Researcher: The target is an HPt domain-containing protein from Simiduia.

Target sequence: MARLDQDTINMLKDVMEDEFVALLDTFFEDSVGRIEELEAALAGQDPEAFRRAAHSFKGSAGNLAAQDLAGLCLKAENMGQGKDLTAATELIAEIRTEYDALVPLLNQHR

Starting nanobody, numbered sequentially: EVQLVESGGGLVKPGGSLRLSCAASGFAFRVATMAWFRQAPGKEREFVSAINWRGRTKYADSVKGRFTISRDNAKNSLYLQMNSLRAEDTAVYYCARDFSLKLSPDEEDYDYWGQGTLVTVSS

Predicted structure:
């Protein structure tokens, strides 16, 4: 499965026209905040906050057909649901790595 | 920072009308799904209406035909026109933002909320 579904992105660009750039900008801004929320929830040992941040991040990643990121966010959501954050540090690192790899790919569609 | 500020609440008699506004700032309002929720005293917060970026709307069954949601992207403002008000419409009304392309009635999908504005429908 590709990191980013290019056919879905191109279809979204066609449908949204000028609004697509605004969607990208909002995604980038929100994503930084979501990663911070995941980190804060882990530091505070708050599985419900972790689940909610992951749920929101999964939704916005899905909007952009960023399937690998959405999959990692689903894992994080399930971790928070299960109230066991022992592997959260590694999962947050995977999420950061995937997000960082997406940024240049999404910026190609500006 | 994301801010949502509701206004327009007040006291109104049954059968009356009221228009709520929500001023939004700190995000690209035009691509967000915006919604109204309400919370009556002693009850859980419940969905009222949502409108997505293309202008499609969804309403709770209890308000269909009486309430109309709308948005003005040039003014970054969300509105709720409430007609034929009933005592059971008494609640604090909240403006909420969901950054997704879906039209969701689910409270968990909304990540930013206003402070609320009180609507009282009483004889």
């Amino acid at each position: 499965m590709a990191r980013l579904d290019q056919d879905t992105i191109n279809m979204l660009k066609d449908v949204m026209e000028d609004e697509f750039v605004a969607l990208l900008d909002t995604f980038f801004e929100d994503s930084v905040g979501r990663i911070e929320e995941l980190e804060a929830a882990l530091a505070g040992q708050d599985p419900e906050a972790f689940r909610r941040a992951a749920h929101s991040f999964k939704g916005s990643a899905g909007n952009l057909a960023a399937q690998d990121l959405a999959g990692l966010c689903l894992k994080a959501e399930n971790m928070g649901q299960g109230k066991d954050l022992t592997a959260a540090t590694e999962l947050i690192a995977e999420i950061r790595t995937e997000y960082d790899a997406l940024v240049p790919l999404l910026n190609q569609h500006r | 920072e994301v801010q949502l500020v509701e206004s327009g609440g007040g006291l109104v008699k049954p059968g009356g009308s009221l228009r709520l506004s929500c001023a939004a700032s700190g995000f690209a309002f035009r691509v967000a799904t915006m919604a109204w929720f309400r919370q009556a005293p002693g009850k859980e917060r419940e969905f009222v209406s949502a409108i997505n970026w293309r202008g499609r709307t969804k309403y709770a069954d209890s308000v269909k035909g009486r309430f109309t949601i709308s948005r003005d992207n040039a003014k970054n403002s969300l509105y709720l026109q409430m007609n034929s008000l009933r005592a059971e419409d008494t609640a604090v009304y909240y403006c909420a933002r969901d950054f997704s392309l879906k039209l969701s009635p689910d409270e968990e999908d909304y990540d930013y909320w206003g402070q609320g504005t009180l609507v009282t429908v009483s004889s």

All structures and outcomes discussed here are computed, and none is measured.

What does the binder variant F99L/D109T do?

Modeller: It is predicted to destabilize the complex. In the binder's CDR3 loop, F99 rests against target L23, T26, F27 and S60, while D109 hydrogen-bonds to target H55. Leucine removes the ring and threonine the charge, but the variant has no reliable pose to show which matters.

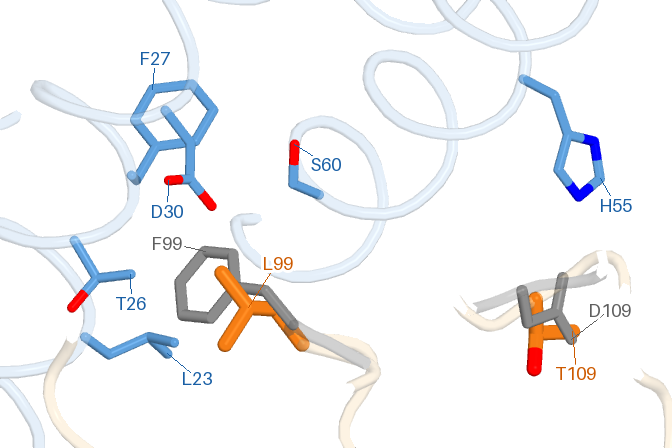
F99L/D109T near target L23, F27 and H55, with old side chains gray, new ones orange and target residues blue. The close-ups each come from a single predicted structure, whose polar contacts are dashed; the discussion ignores those that don't recur across predictions.

Researcher: And F99L/S100T?

Modeller: The score is essentially unchanged, so the starting design remains the parent sequence. Binder L99 keeps only target T26 from the ring's packing partners and adds a backbone hydrogen bond to target N63. Binder S100 grazes target N63, whereas T100 meets target G59. Binder L101 also loses target L23, so gains and losses may cancel.

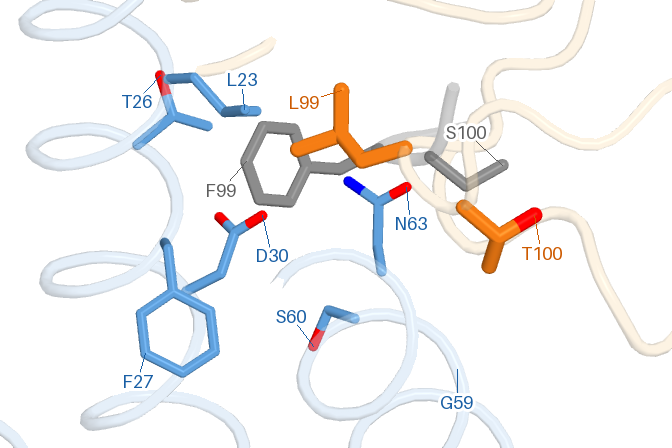
F99L/S100T beside target T26, G59 and N63.

Researcher: What about V31I/W53F, in CDR1 and CDR2?

Modeller: That is a predicted loss. Binder V31 lightly touches target M16, E19, A22, L23 and T26, and binder W53 covers target V15 and M16. A smaller ring may cover that hydrophobic pair less well, though the new contacts are uncertain and neither edit is isolated.

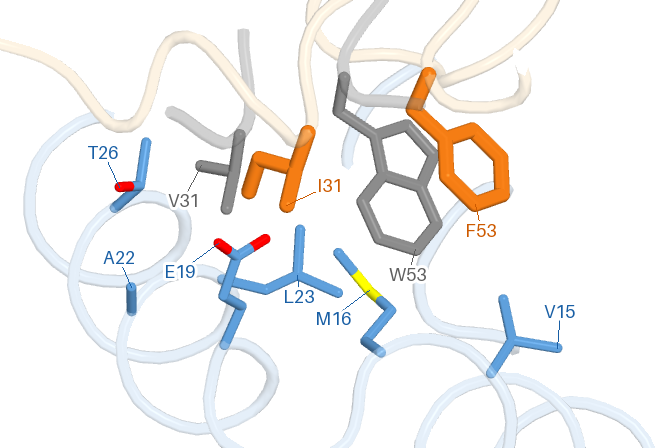
V31I/W53F with target V15, M16, E19 and A22.

Researcher: How does V31D/R97E fare?

Modeller: The calculation strongly disfavors it. In CDR3, binder R97 forms a salt bridge with target D30, close to target R34. Glutamate could suit that arginine but repel the aspartate, while binder D31 brings charge toward target E19 and its largely nonpolar neighbours. Both are inferences, since no dependable pose emerges.

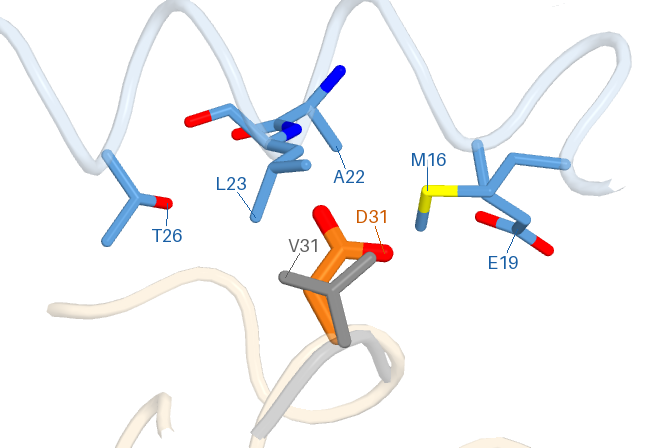
V31D laid onto the parent's pose, near target M16, E19 and L23.

Researcher: What happens with F99R/E108Q?

Modeller: It is far inferior by the score. Arginine puts a charge where binder F99 meets hydrophobic target L23 and F27. Glutamine neutralizes binder E108, the CDR3 residue paired with target R51. Either could hurt, and the variant cannot be placed with confidence.

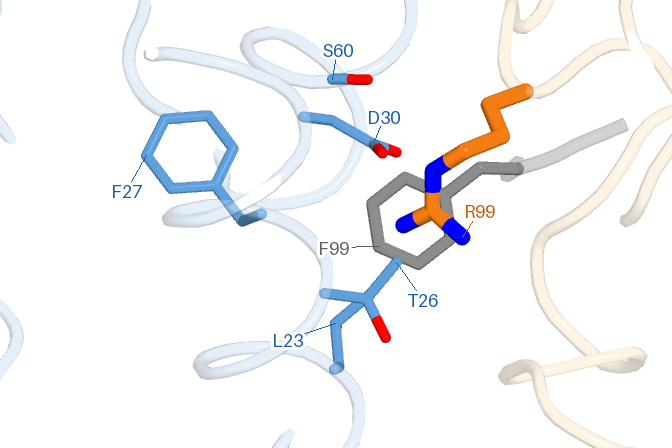
F99R among target L23, T26, F27 and D30.

Researcher: And R54Q/F99Y?

Modeller: The calculation finds it about level with the parent sequence, which stays. Binder position 54, in CDR2, only brushes target V15 as either residue. Binder Y99 still lies against target T26 and S60 but no longer L23 or F27, suggesting that those contacts are dispensable here.

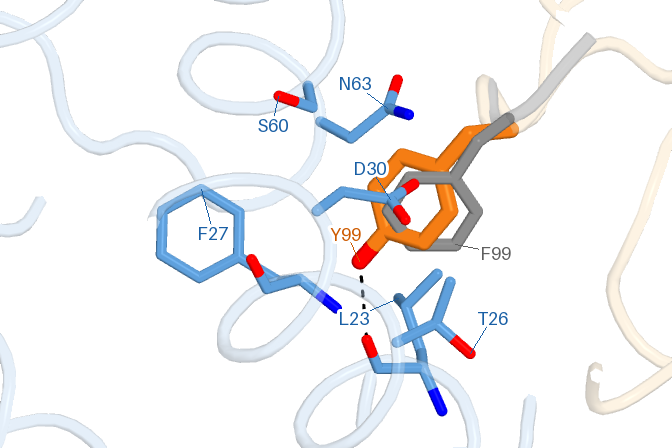
F99Y beside target L23, T26, F27 and S60.

Researcher: What comes of L101G/D109K?

Modeller: A large predicted loss. Binder L101 nestles against target M16 and L23, and its backbone hydrogen-bonds to target N63. Glycine removes that side chain and may loosen CDR3, while lysine reverses the charge facing target H55. The resulting arrangement is unresolved.

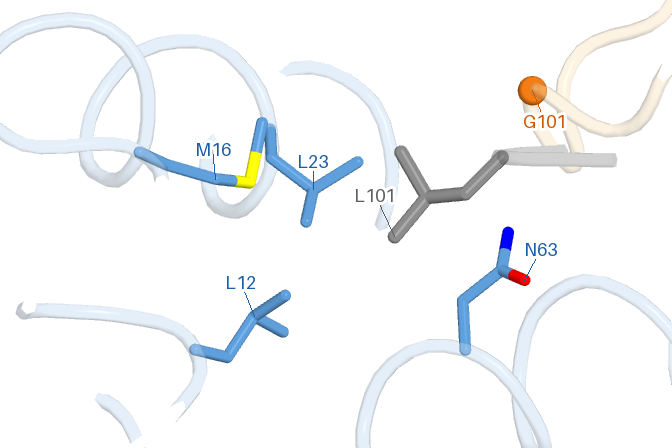
L101G laid onto the parent's pose, with target L12, M16, L23 and N63.

Researcher: How about W53V/S100N?

Modeller: This pair is predicted to destabilize the complex greatly. Valine probably cannot span target V15 and M16 as binder W53 does. Asparagine also enlarges binder S100, which only skims target N63, and without a trustworthy pose the effects stay entangled.

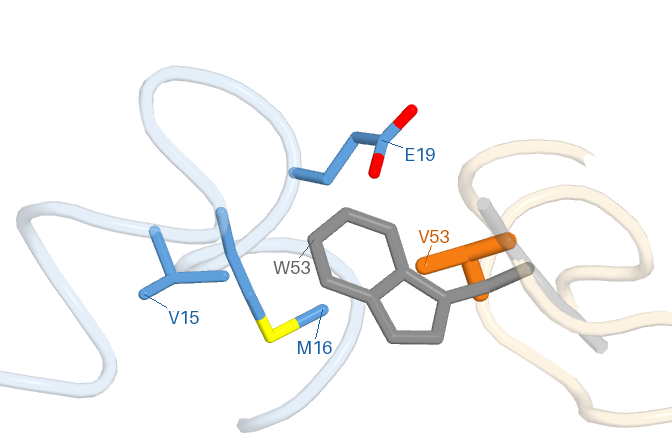
W53V next to target V15, M16 and E19.

Researcher: What does R30Y/V31Q do in CDR1?

Modeller: It is heavily disfavored by the calculation. Binder R30 lies against target E19 and forms a salt bridge that tyrosine cannot make. Glutamine puts a longer, polar side chain where binder V31 approaches target M16, A22 and L23. Where either new residue settles is unclear.

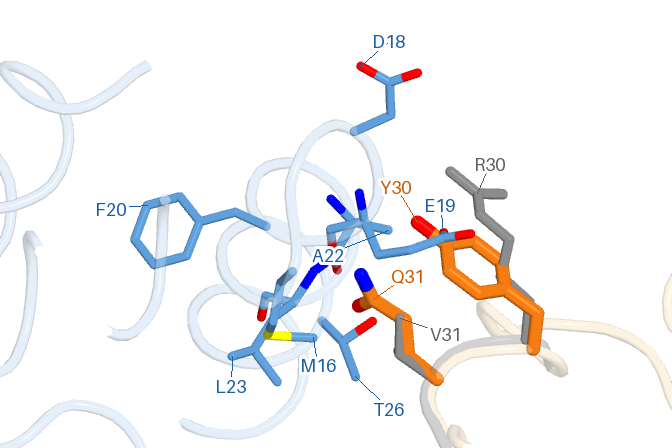
R30Y/V31Q laid onto the parent's pose, near target M16, E19 and A22.

Researcher: And L101W/E108L?

Modeller: By the score it is much inferior. Tryptophan may be too bulky for the space binder L101 occupies beside target M16 and L23, and leucine cannot replace the salt bridge from binder E108 to target R51. No firm pose supports either explanation.

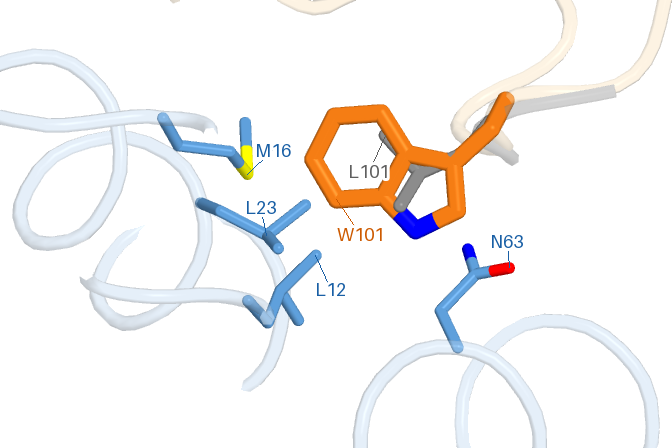
L101W laid onto the parent's pose, beside target L12, M16 and L23.

Researcher: What is the result for S100A/D109P?

Modeller: The calculation disfavors it. Binder S100 has little contact to lose at target N63, but proline removes the side chain through which binder D109 bonds to target H55, and restricts the backbone. That is a plausible cost, although the variant's placement is doubtful and alanine may contribute.

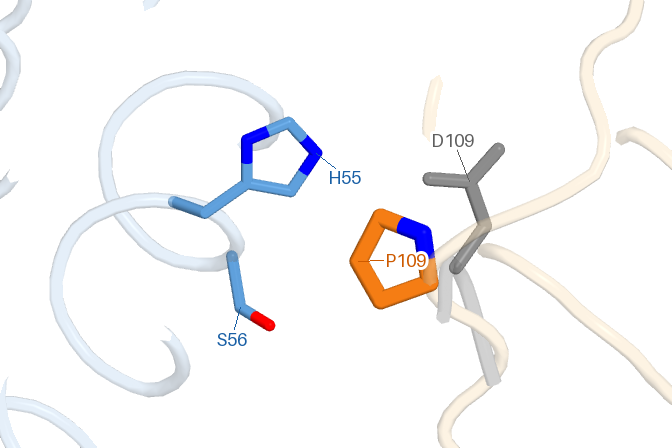
D109P with target H55 and S56.

Researcher: How does R30Y/D111E compare?

Modeller: The predicted loss is large. Tyrosine again gives up the salt bridge to target E19. Binder D111, in CDR3, pairs with target R34 while lying near the like-charged target D30, so a longer acid could upset that balance. The new geometry is too uncertain to tell.

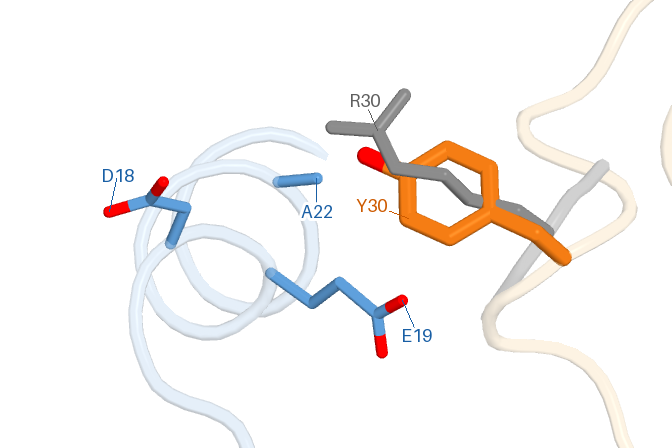
R30Y near target D18, E19 and A22.

Researcher: And S100W/L101D?

Modeller: It is inferior by the score. Tryptophan adds bulk where binder S100 just reaches target N63, and aspartate puts a charge where binder L101 meets target M16 and L23. Burying that charge would probably be costly, but the prediction settles on no clear pose.

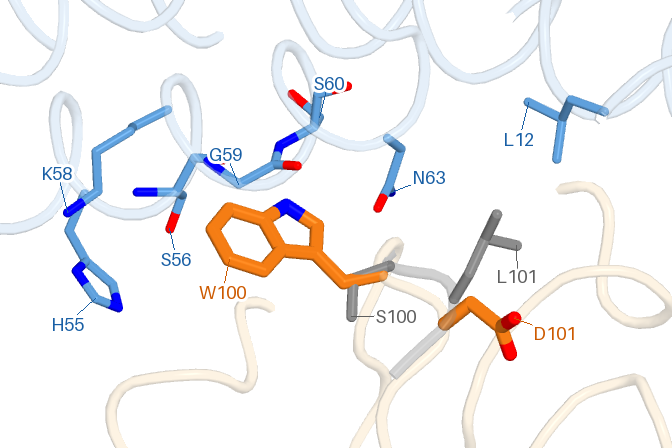
S100W/L101D laid onto the parent's pose, with target H55, G59, S60 and N63.

Researcher: What about F99K/S100L?

Modeller: These edits are predicted to destabilize the complex. Lysine brings charge to the partly hydrophobic site of binder F99, by target L23 and F27, and leucine replaces a small polar residue near target N63. Either may fit poorly, though their contacts cannot be assigned.

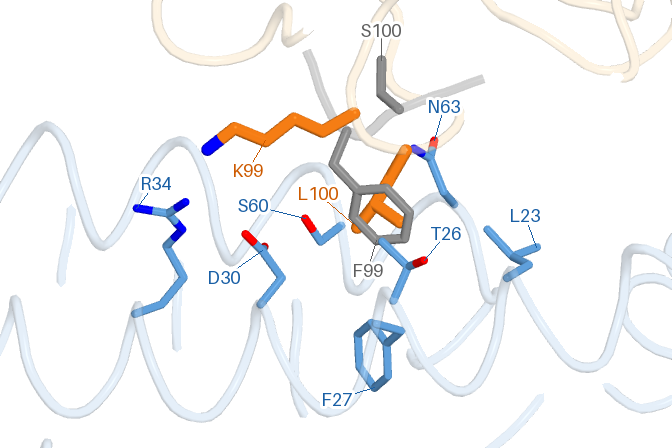
F99K/S100L among target L23, F27, D30 and N63.

Researcher: How does V31S/F99W come out?

Modeller: Strongly disfavored by the calculation. Serine offers less nonpolar surface than binder V31 toward target M16, A22 and L23, while tryptophan may crowd the site of binder F99 around target T26 and S60. Lacking a credible pose, both readings are tentative.

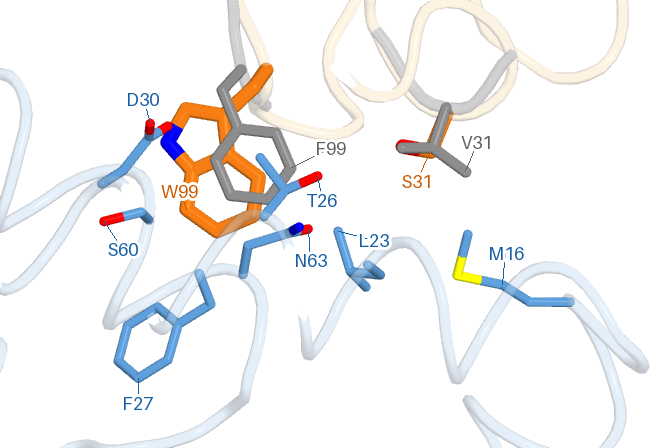
V31S/F99W with target M16, L23, T26 and S60.

Researcher: And F99P/E108D?

Modeller: It is predicted to stabilize the complex and becomes the parent sequence. Binder P99 gives up the ring's packing and makes a backbone hydrogen bond to target N63. Binder D108 keeps the salt bridge to target R51, despite sitting near the acidic target E77. The contacts alone do not explain the gain, as leucine makes the same backbone bond in F99L/S100T. Proline may hold CDR3 in a suitable shape, but neither edit is tested alone.

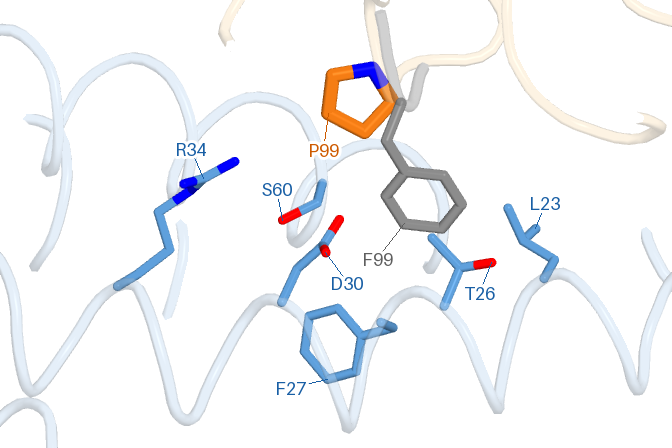
F99P beside target L23, T26, F27 and S60.

Researcher: What does P99L/D106N do from there?

Modeller: It gives a predicted loss. Binder L99 retains the backbone bond to target N63 and adds packing against target T26 and D30, but binder L101 loses its own bond to that asparagine. Binder position 106 has no steady target contact either way. Loop shape may matter more than added packing, and either edit could alter it.

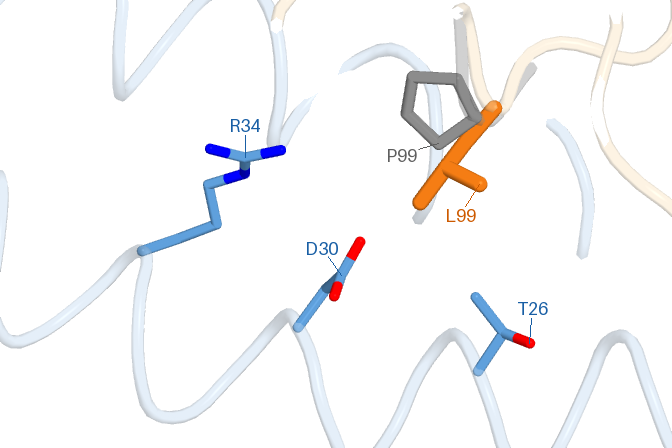
P99L near target T26, D30 and R34.

Researcher: How about R30S/D98S?

Modeller: This variant is far superior by the score and is the new parent sequence. Binder R30, which in the preceding parent only leans on target E19, gives way to a serine that hydrogen-bonds to it. Binder position 98 makes no steady target contact before or after. Meanwhile binder P99 gains packing with target S56, and binder L101 loses target M16. Removing the charge at 98 might let CDR3 settle differently, but the credit belongs to the pair.

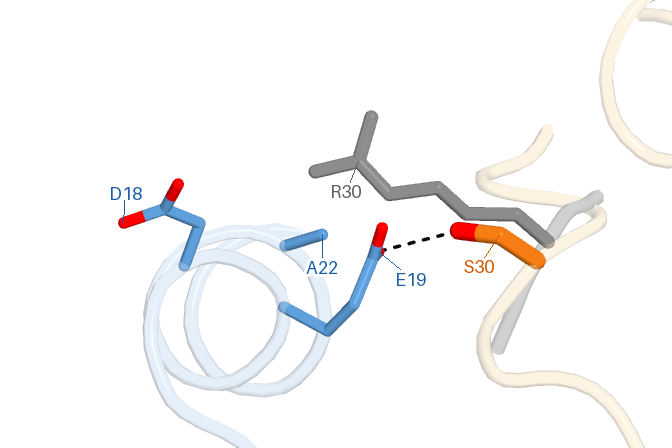
R30S with target D18, E19 and A22.

Researcher: And A28Y/V31I?

Modeller: There is no appreciable predicted change, so the parent sequence stays. In CDR1, binder A28 grazes target A22 and T26, whereas Y28 rests on target A22 and D25. Binder V31 by now sits against target M16, E19, A22 and L23, and isoleucine trades the last for target T26. The extra bulk appears to bring no net benefit.

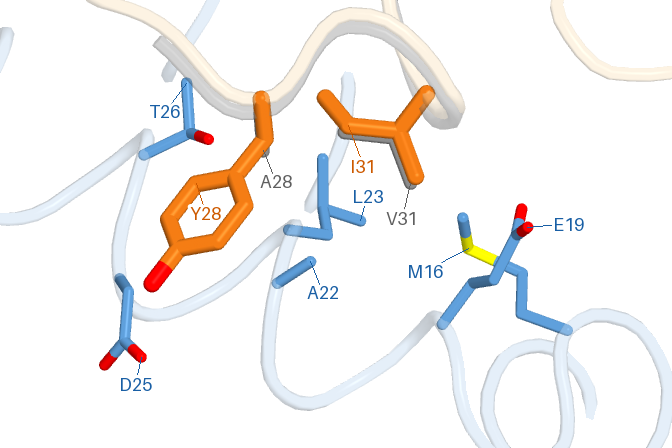
A28Y/V31I beside target M16, A22, D25 and T26.

Researcher: Which design is best overall?

Modeller: The one carrying R30S/D98S/F99P/E108D. The calculation favors it greatly over the start, and its interface is confidently predicted.

Final sequence: EVQLVESGGGLVKPGGSLRLSCAASGFAFSVATMAWFRQAPGKEREFVSAINWRGRTKYADSVKGRFTISRDNAKNSLYLQMNSLRAEDTAVYYCARSPSLKLSPDEDDYDYWGQGTLVTVSS

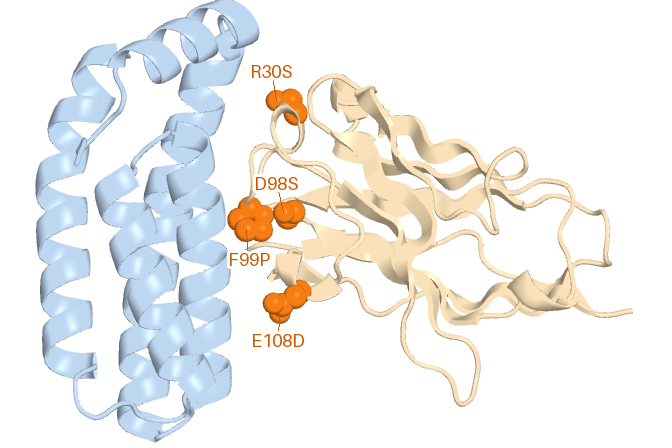
The whole final complex, with the target pale blue, the binder pale orange and side chains that differ from the start as orange spheres.

Researcher: What does this target want from a binder?

Modeller: The predictions favor hydrophobic cover for the helical patch around target V15, M16, A22 and L23, supplied by binder V31, W53 and L101. Beside it, the small polar binder S30 bonds to target E19. In CDR3 they favor proline at 99 and serine at 98, each introduced with a partner edit. Binder P99 lies against target S56, and the backbones of binder P99 and L101 both engage target N63.

Polar contacts complete the modelled interface. Binder R97 pairs with target D30, binder D111 with target R34, and binder D108 with target R51 and R52. Binder D109 hydrogen-bonds to target H55, and the backbone of binder Y110 to target R52.

The predictions disfavor binder variants that shrink W53, replace L101, make position 31 polar, put a positive charge or tryptophan at 99, put tyrosine at 30, lengthen D111, or remove or reverse the charges at 97, 108 and 109. Each caution rests on paired edits, so the cost of any single one remains an inference.